# Side-chain swaps in a minibinder against a Propionispira cAMP-binding domain

The target is a cAMP-binding domain from Propionispira, of the kind found in CRP and in regulatory subunits of cAMP-dependent protein kinases: MKSYSDFLVDVALFANIEKDKIDGMLDCLGTIKRSYKKGETIFLSGDPVLGVGILMSGSVQISQEDILGNQTILGQVLAGQIFAETIVCAGVEHSPVTTMALLDCEILFLQFKRLVTTCTSACQFHSQLIENMLQILAQKNLIMNRKNRLLSQRSIHEKLNQFFMDMIEQHGTYKFKISFSRNQLADYLCVDRSALSRALSKMQQNGKLNFKKNEFEIINL

The starting design is a 93-residue minibinder: DDDFDEEEEKEFNEAKAEFMTKMMKAFAKIRKKLEKGEISLEEALEELRKEFDKMKADLKKSVSPKVARFFVENYVDPLKEQKADRLLAIAQQ

Folding the sequences together gives this model.
């Protein structure tokens, strides 16, 4: 892709930015293109990062190792998404996480801090990019707050009640599909999968909800 | 049953990553043609439908029927709607 603007105009960081302005912004941000093969490490925990990464193709796994060397998978980055923005915007010099290419990847790295420290030619672009980054970070914070609220519940029943109340609010209906498999839902709630299945079955038996696969109808929580 | 075993979770995650790459590239091409006036909104929506149908067919060949059904219903169909809405907004500008 000779120009990245056709792709980037649909990336959240560039929301409400005219496509013909994007190439100039990439120049101002000191954009670096990198390619990685499947299985290649992009950066290790403890490494400095090149900048805010935009995944153009492929997939990136984010993980963390504990002192015993045990790996925890924290998330996955898909095409059109950014990563390392928290590290860069928080001013952290050494990454707290490891990133690895799960498939062959093409990544653009942006020197996002240039907008804050040195910019002489793109002042009208500054505010929209900064606003977009604030929105991305704020939305991530709201998601983490909701998850913290769920995880603070002591019992699986309380966790499920809170989860379903959040789903009703989000969908605006008492009947909805969730985008989680049972394993994914159990991981999200930090509960045992078999215990989750038993709790859902019990709630259905007690007339609290009906479900089939990932479709739910909430009757009386 | 919506439970995925380890192999099914791996299939799902790889399919999701490959789908997102293909979708972003296909959408960028359609958007570019629409913005240049090379195609109408109706033509852009038809191209979008065709690209998504092709990606659904490829998915059904590469993963189990259970994984394919779950992925189509929960990711593919909602994203197609979202991208169609995006094309409408672009055409109204």
């Amino acid at each position: 892709m000779k120009s990245y603007s056709d792709f980037l105009v649909d990336v959240a960081l560039f929301a409400n930015i005219e496509k013909d302005k994007i190439d100039g912004m990439l120049d101002c941000l000191g954009t670096i293109k990198r390619s990685y093969k499947k299985g290649e490490t992009i950066f290790l925990s403890g490494d400095p990062v090149l900048g805010v990464g935009i995944l153009m193709s492929g997939s990136v796994q984010i993980s963390q190792e504990d002192i015993l060397g045990n790996q925890t998978i924290l998330g996955q980055v898909l095409a059109g998404q950014i990563f390392a923005e928290t590290i860069v915007c928080a001013g952290v010099e050494h990454s707290p996480v490891t990133t690895m290419a799960l498939l062959d990847c093409e990544i653009l790295f942006l020197q996002f801090k240039r907008l804050v420290t040195t910019c002489t030619s793109a002042c009208q672009f500054h505010s929209q990019l900064i606003e977009n980054m604030l929105q991305i970070l704020a939305q991530k914070n709201l998601i983490m707050n909701r998850k913290n609220r769920l995880l603070s519940q002591r019992s699986i029943h309380e966790k499920l009640n809170q989860f379903f109340m959040d789903m009703i609010e989000q969908h605006g209906t008492y009947k909805f599909k969730i985008s989680f498999s049972r394993n994914q839902l159990a991981d999200y709630l930090c509960v045992d999968r078999s215990a989750l299945s038993r709790a859902l079955s019990k709630m259905q038996q007690n007339g609290k909800l009906n479900f089939k696969k990932n479709e739910f109808e909430i009757i009386n929580l | 049953d919506d439970d995925f075993d380890e192999e099914e979770e791996k299939e799902f995650n790889e399919a999701k990553a490959e789908f997102m790459t293909k979708m972003m590239k296909a959408f960028a091409k359609i958007r570019k043609k629409l913005e240049k006036g090379e195609i109408s909104l109706e033509e852009a929506l038809e191209e979008l439908r065709k690209e998504f149908d092709k990606m659904k067919a490829d998915l059904k060949k590469s993963v189990s029927p259970k994984v394919a059904r779950f992925f189509v219903e929960n990711y593919v169909d909602p994203l197609k709607e979202q991208k169609a809405d995006r094309l409408l907004a672009i055409a109204q500008q």

The site has a partly nonpolar middle and charged flanks. Binder helix 1 lies across target Leu78, Ala79 and Phe7 and presents basic side chains to target Asp6 and Asp10. The binder's N-terminal loop and part of helix 3 meet a region of the target around Ser179, Asn183, Arg193 and Asn214. All structures and binding outcomes here are predictions, with no measurements behind them. Each mutant is built on, and compared with, the working design, the best sequence up to that point.

## 1. E9K and A28L

With E9K and A28L, predicted affinity decreases sharply. Binder Glu9 originally grazes target Ser181 and Gln184, while Ala28 rests against target Asp6. The mutant cannot be placed reliably on the target, so the effects of reversed charge and added bulk remain unresolved.

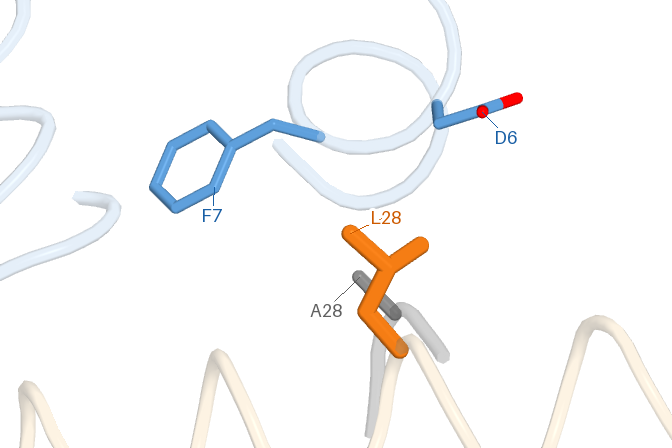
A28L beside target Asp6 and Phe7, with the old side chain gray, the new one orange and target residues blue. Throughout, dashed lines are the polar contacts of just the one model drawn; the text follows the consensus of the predictions, so the two can differ.

## 2. D2E and A17D

The mutant carrying D2E and A17D scores far below the working design. Binder Glu2 stays against target Lys213, exchanging a hydrogen bond to target Asn214 for a backbone one to Arg182. Where binder Ala17 made only light contact, Asp17 hydrogen-bonds to target Ser59 and Gln76 and presses on Leu103. These bonds may not repay the cost of confining a charge there.

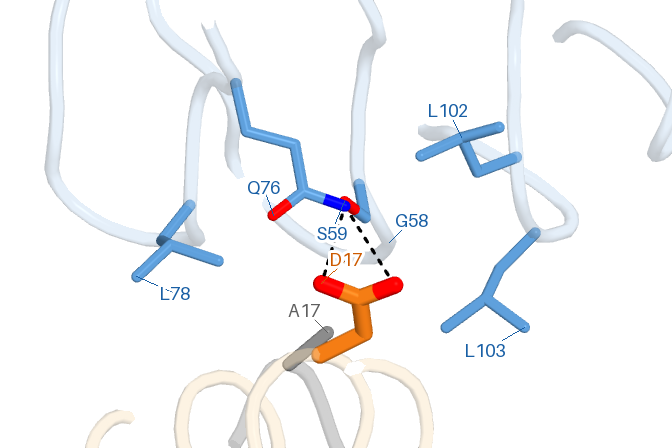
A17D among target Gly58, Ser59, Gln76, Leu78 and Leu103.

## 3. R31K and K32H

The calculation strongly disfavors R31K with K32H. Binder Lys31 keeps the salt bridge to target Asp10 but lacks arginine's packing on Val9 and Asp10. Binder His32 offers target Asp6 a hydrogen bond in place of a salt bridge. This acidic patch plausibly prefers arginine's broad head and lysine's full charge.

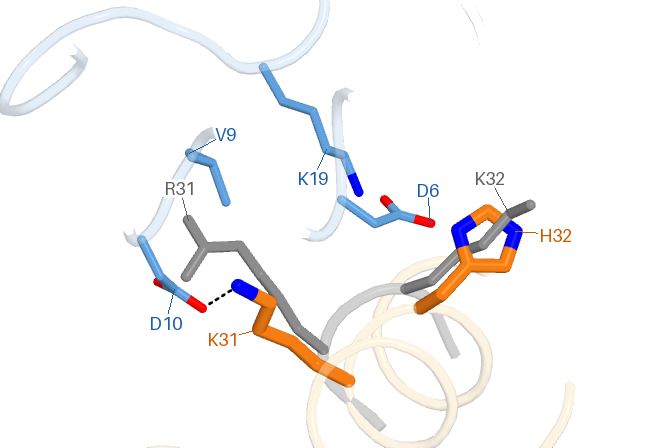
R31K and K32H with target Asp6, Val9, Asp10 and Lys19.

## 4. E18D and M24Q

Combining E18D and M24Q is expected to give a much weaker binder. In the working design, Glu18 skims target Leu103 and Met24 lies on target Phe7 and Ala79. A polar amide probably suits that nonpolar patch poorly, although no dependable bound arrangement emerges to support this reading.

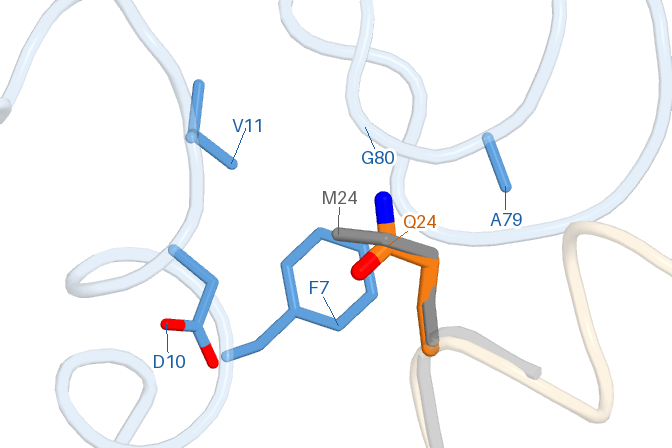
M24Q near target Phe7, Val11, Ala79 and Gly80.

## 5. F4Q and E18N

Predicted affinity decreases with F4Q and E18N. The backbone hydrogen bond from binder Phe4 to target Asn183 disappears, as do the links from binder Asp2 and Asp3 to target Asn214 and Arg193. Binder residue 18 remains marginal, so an unsettled N-terminal loop is the likelier cause.

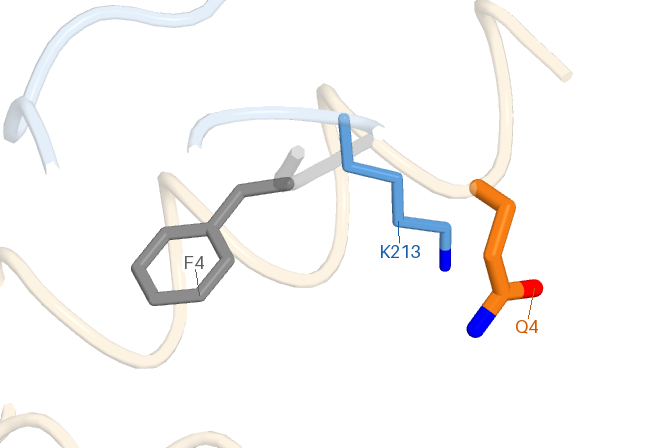
F4Q near target Lys213, with the old binder laid onto the new pose.

## 6. D1S and F4A

The D1S and F4A mutant scores below the working design. Binder residue 1 has no persistent contact in either form, and Ala4 loses the hydrogen bond to target Asn183. Bonds to target Arg193 and Asn214 go too, suggesting that the phenyl ring helps position the loop.

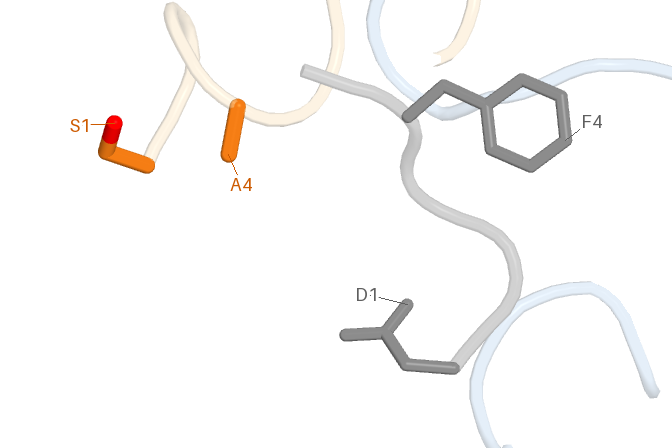
F4A and D1S, with the old binder laid onto the new pose and no target residue close enough to draw.

## 7. A28I and E35I

Together, A28I and E35I are disfavored by the calculation. Binder Ile28 reaches beyond target Asp6 to Met1 and Phe7, but binder Met24 and Phe27 lose some packing, perhaps through crowding. Binder Ile35 also gives up the salt bridge to target Lys19, so either swap could be responsible.

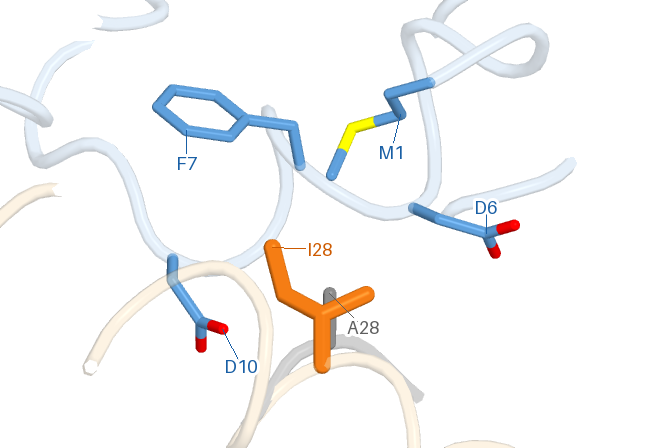
A28I with target Met1, Asp6, Phe7 and Asp10.

## 8. T21M and E35L

T21M and E35L bring a large decrease in predicted affinity. The mutant's placement is too uncertain to interpret. Methionine does, however, lack the hydroxyl with which binder Thr21 bonds to the backbone of target Gly58, and leucine cannot form a salt bridge with target Lys19.

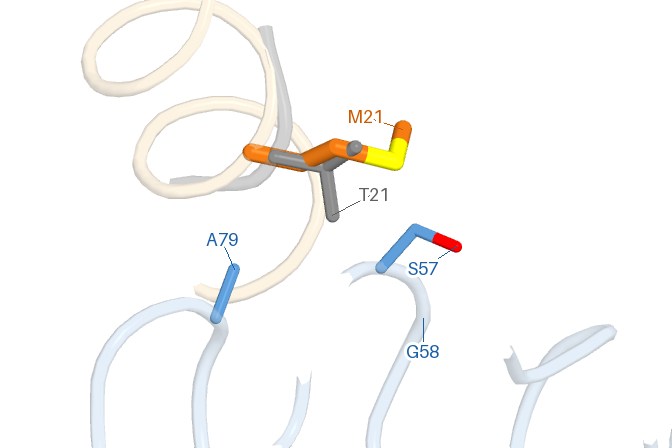
T21M beside target Ser57, Gly58 and Ala79.

## 9. D2Y and E18I

The mutant with D2Y and E18I is expected to be a stronger binder and becomes the working design. Binder Tyr2 gives up aspartate's hydrogen bond to target Asn214, but lies against both Lys213 and Asn214 and bonds backbone to backbone with target Arg182. Binder Ile18, like glutamate, only brushes target Leu103. Since Glu2 made the same backbone bond in mutant 2, aromatic packing may matter, though neither swap is tested alone.

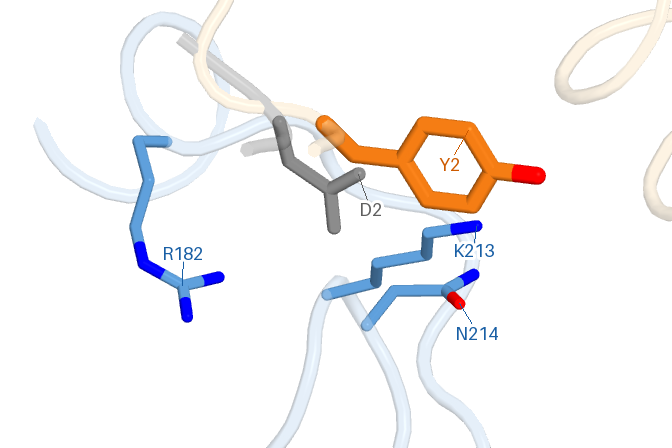
D2Y with target Arg182, Lys213 and Asn214.

## 10. F4L and F70Y

F4L with F70Y scores below the new working design. Binder residue 4 stays on target Ser181, while its backbone bond moves from target Arg193 to Asn183. Binder residue 70 trades packing on target Phe180 for hydrogen bonds to the Ser179 and Ser181 backbone. Binder Tyr2 loses its bond to target Arg182, so the new polar contacts may come at the loop's expense.

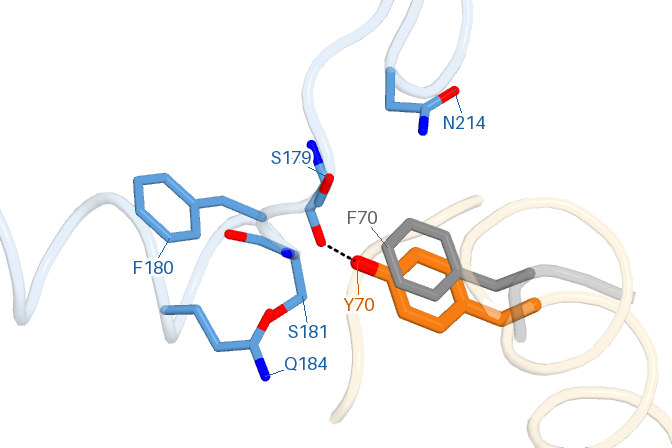
F70Y beside target Ser179, Phe180 and Ser181.

## 11. F12H and F27R

Introducing F12H and F27R makes predicted affinity decrease steeply. Binder residue 12 remains at the fringe of target Gln184. Binder Arg27 replaces packing on target Asp10 with a salt bridge, but binder Lys32 loses its own to target Asp6. An extra cation may disrupt a patch that already has partners.

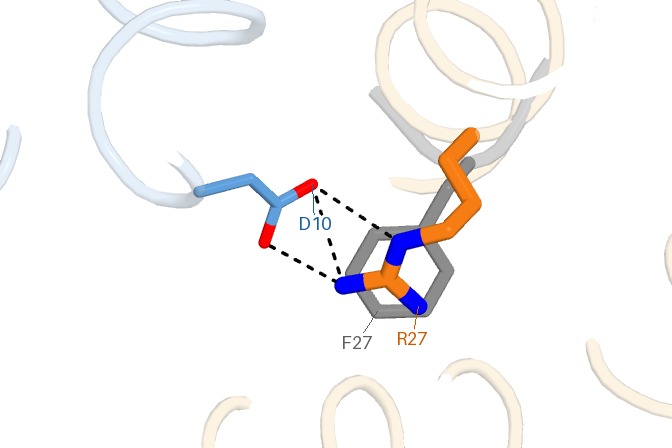
F27R facing target Asp10.

## 12. F12L and F70M

A weaker binder is expected from F12L and F70M. Binder Leu12 stays peripheral, while nearby Asn13 gains a backbone bond to target Gln76 and binder Glu9 loses its bond to target Gln184. Binder Met70 does not reproduce phenylalanine's packing on target Phe180, a possible cost shared with Tyr70.

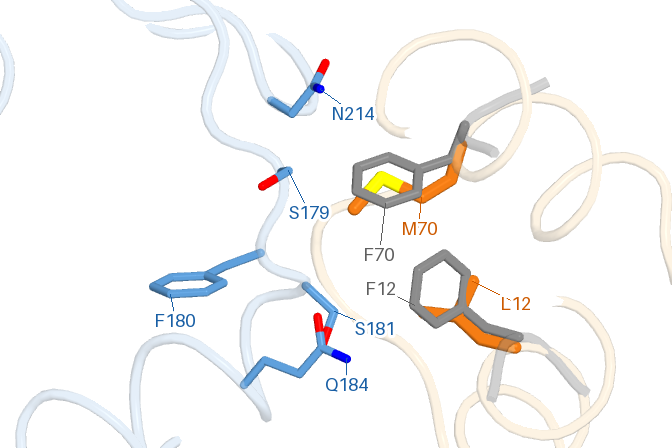
F70M and F12L with target Ser179, Phe180, Ser181 and Gln184.

## 13. E9Y and R31L

The pair E9Y and R31L is heavily disfavored by the calculation. Binder Tyr9 replaces hydrogen bonds to target Ser181 and Gln184 with one to Asp187, and rests on Asn183 and Gln184. Binder Leu31 loses both the salt bridge and the packing at target Asp10, which probably outweighs anything tyrosine adds.

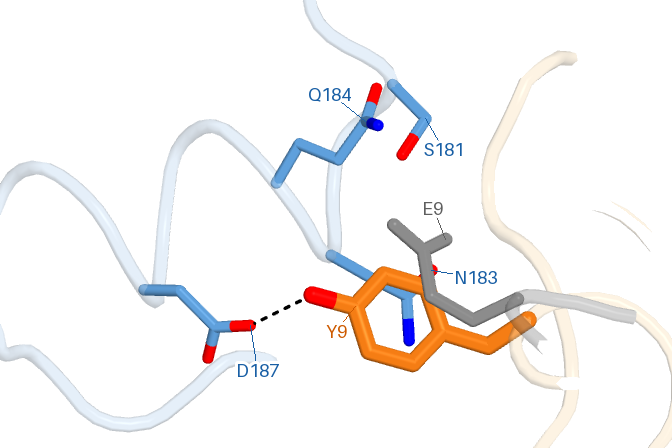
E9Y among target Ser181, Asn183, Gln184 and Asp187.

## 14. F12L and A17G

With F12L and A17G, predicted affinity increases, and both swaps enter the working design. Neither position changes its faint contacts. As in mutant 12, binder Asn13 gains a backbone bond to target Gln76 and binder Glu9 loses its bond to target Gln184, but now binder Ile18 also settles onto target Leu103. Removing a methyl group may let the helix approach more closely, although the glycine's contribution is not isolated.

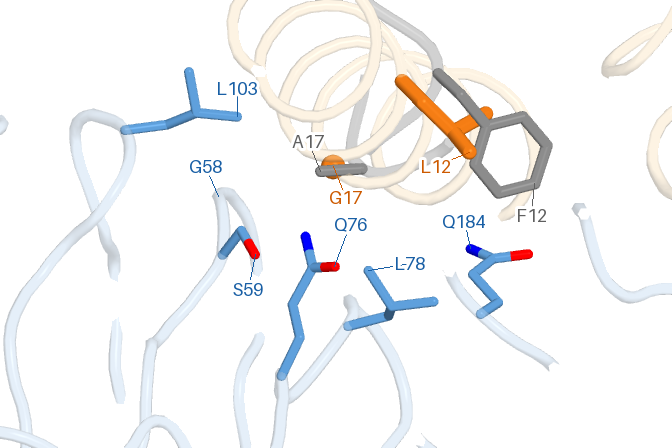
A17G and F12L with target Ser59, Gln76, Leu78, Leu103 and Gln184.

## 15. N13R and M20A

N13R and M20A leave predicted affinity essentially unchanged and are not kept. Binder Ala20 largely withdraws from target Leu78 and Ala79, whereas binder Arg13 keeps the backbone bond to target Gln76 and adds packing there. Gains and losses may cancel, or both may be small.

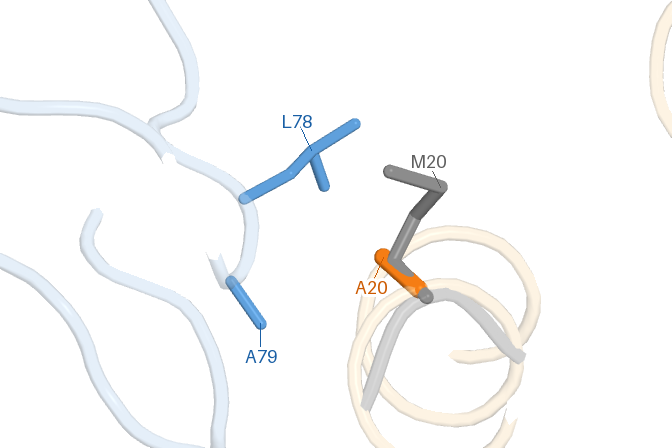
M20A beside target Leu78 and Ala79.

## 16. D3E and M24L

The calculation disfavors D3E with M24L. Binder Glu3 retains its charge but loses the salt bridge to target Arg193, suggesting that length matters. Binder Leu24 still meets target Phe7 and Ala79, while a salt bridge between binder Glu14 and target Lys38 is lost.

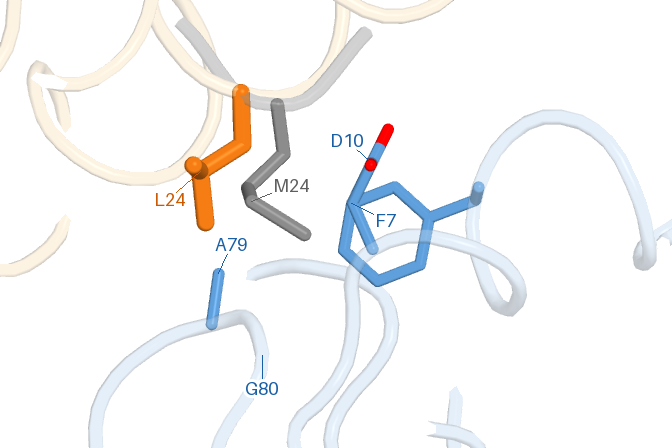
M24L with target Phe7, Asp10, Ala79 and Gly80.

## 17. F4T and M24I

The mutant bearing F4T and M24I scores below the working design. Binder Thr4 hydrogen-bonds to target Ser181 but drops the backbone bond to Asn183. Binder Ile24 keeps methionine's partners, so the contacts do not reveal whether its branched shape adds a penalty.

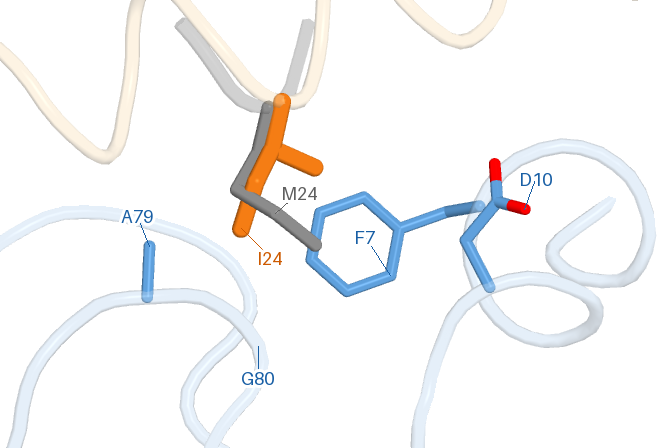
M24I with target Phe7, Asp10, Ala79 and Gly80.

## 18. R69D and R86N

R69D with R86N scores about level with the working design, which is retained. Binder Asp69 removes a positive charge from beside target Lys213, and binder Asn86 gives up a salt bridge to target Asp10. Reduced repulsion and a new bridge from binder Glu73 to target Lys177 may offset that loss.

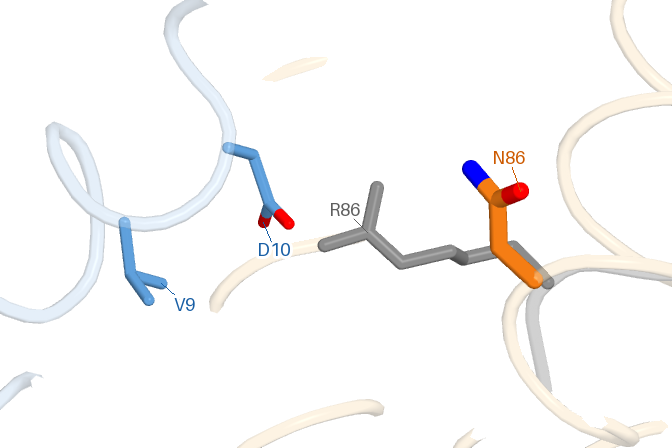
R86N near target Val9 and Asp10.

## The final design and what the target wants

The best design carries D2Y, F12L, A17G and E18I and is expected to be a much stronger binder than the starting one: DYDFDEEEEKELNEAKGIFMTKMMKAFAKIRKKLEKGEISLEEALEELRKEFDKMKADLKKSVSPKVARFFVENYVDPLKEQKADRLLAIAQQ

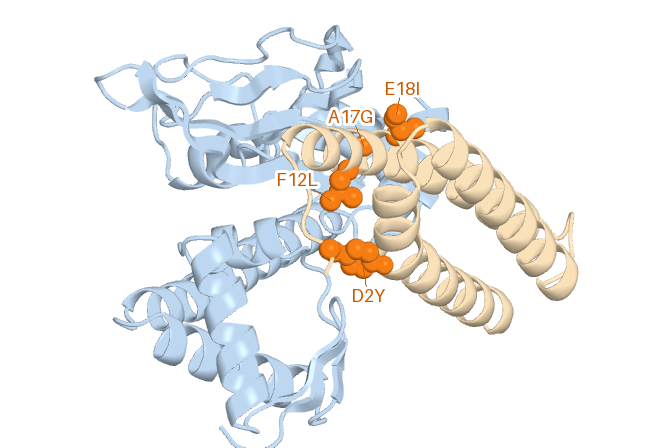
The final complex, with the target pale blue, the binder pale orange and side chains that differ from the start as orange spheres.

Because the swaps come in pairs, single-position preferences are inferences. Along binder helix 1, the predictions favor Arg31 and Lys32 against target Asp10 and Asp6, and an acid at position 35 opposite target Lys19. In the middle, they favor a very small binder residue at 17, a nonpolar one at 18 for target Leu103, a hydroxyl at 21 for the target backbone, and methionine at 24 over target Phe7 and Ala79.

On the other flank, the favored binder has aromatic residues at 2 and 4, a short acid at 3 for target Arg193, and phenylalanine at 70 against target Phe180. Binder positions 13, 20, 69 and 86 appear more tolerant. The predictions argue against charge at binder positions 17 and 27, bulk at 28, and replacing Phe4, Glu9, Met24 or Arg31, even where the substitute looks conservative or offers a new hydrogen bond.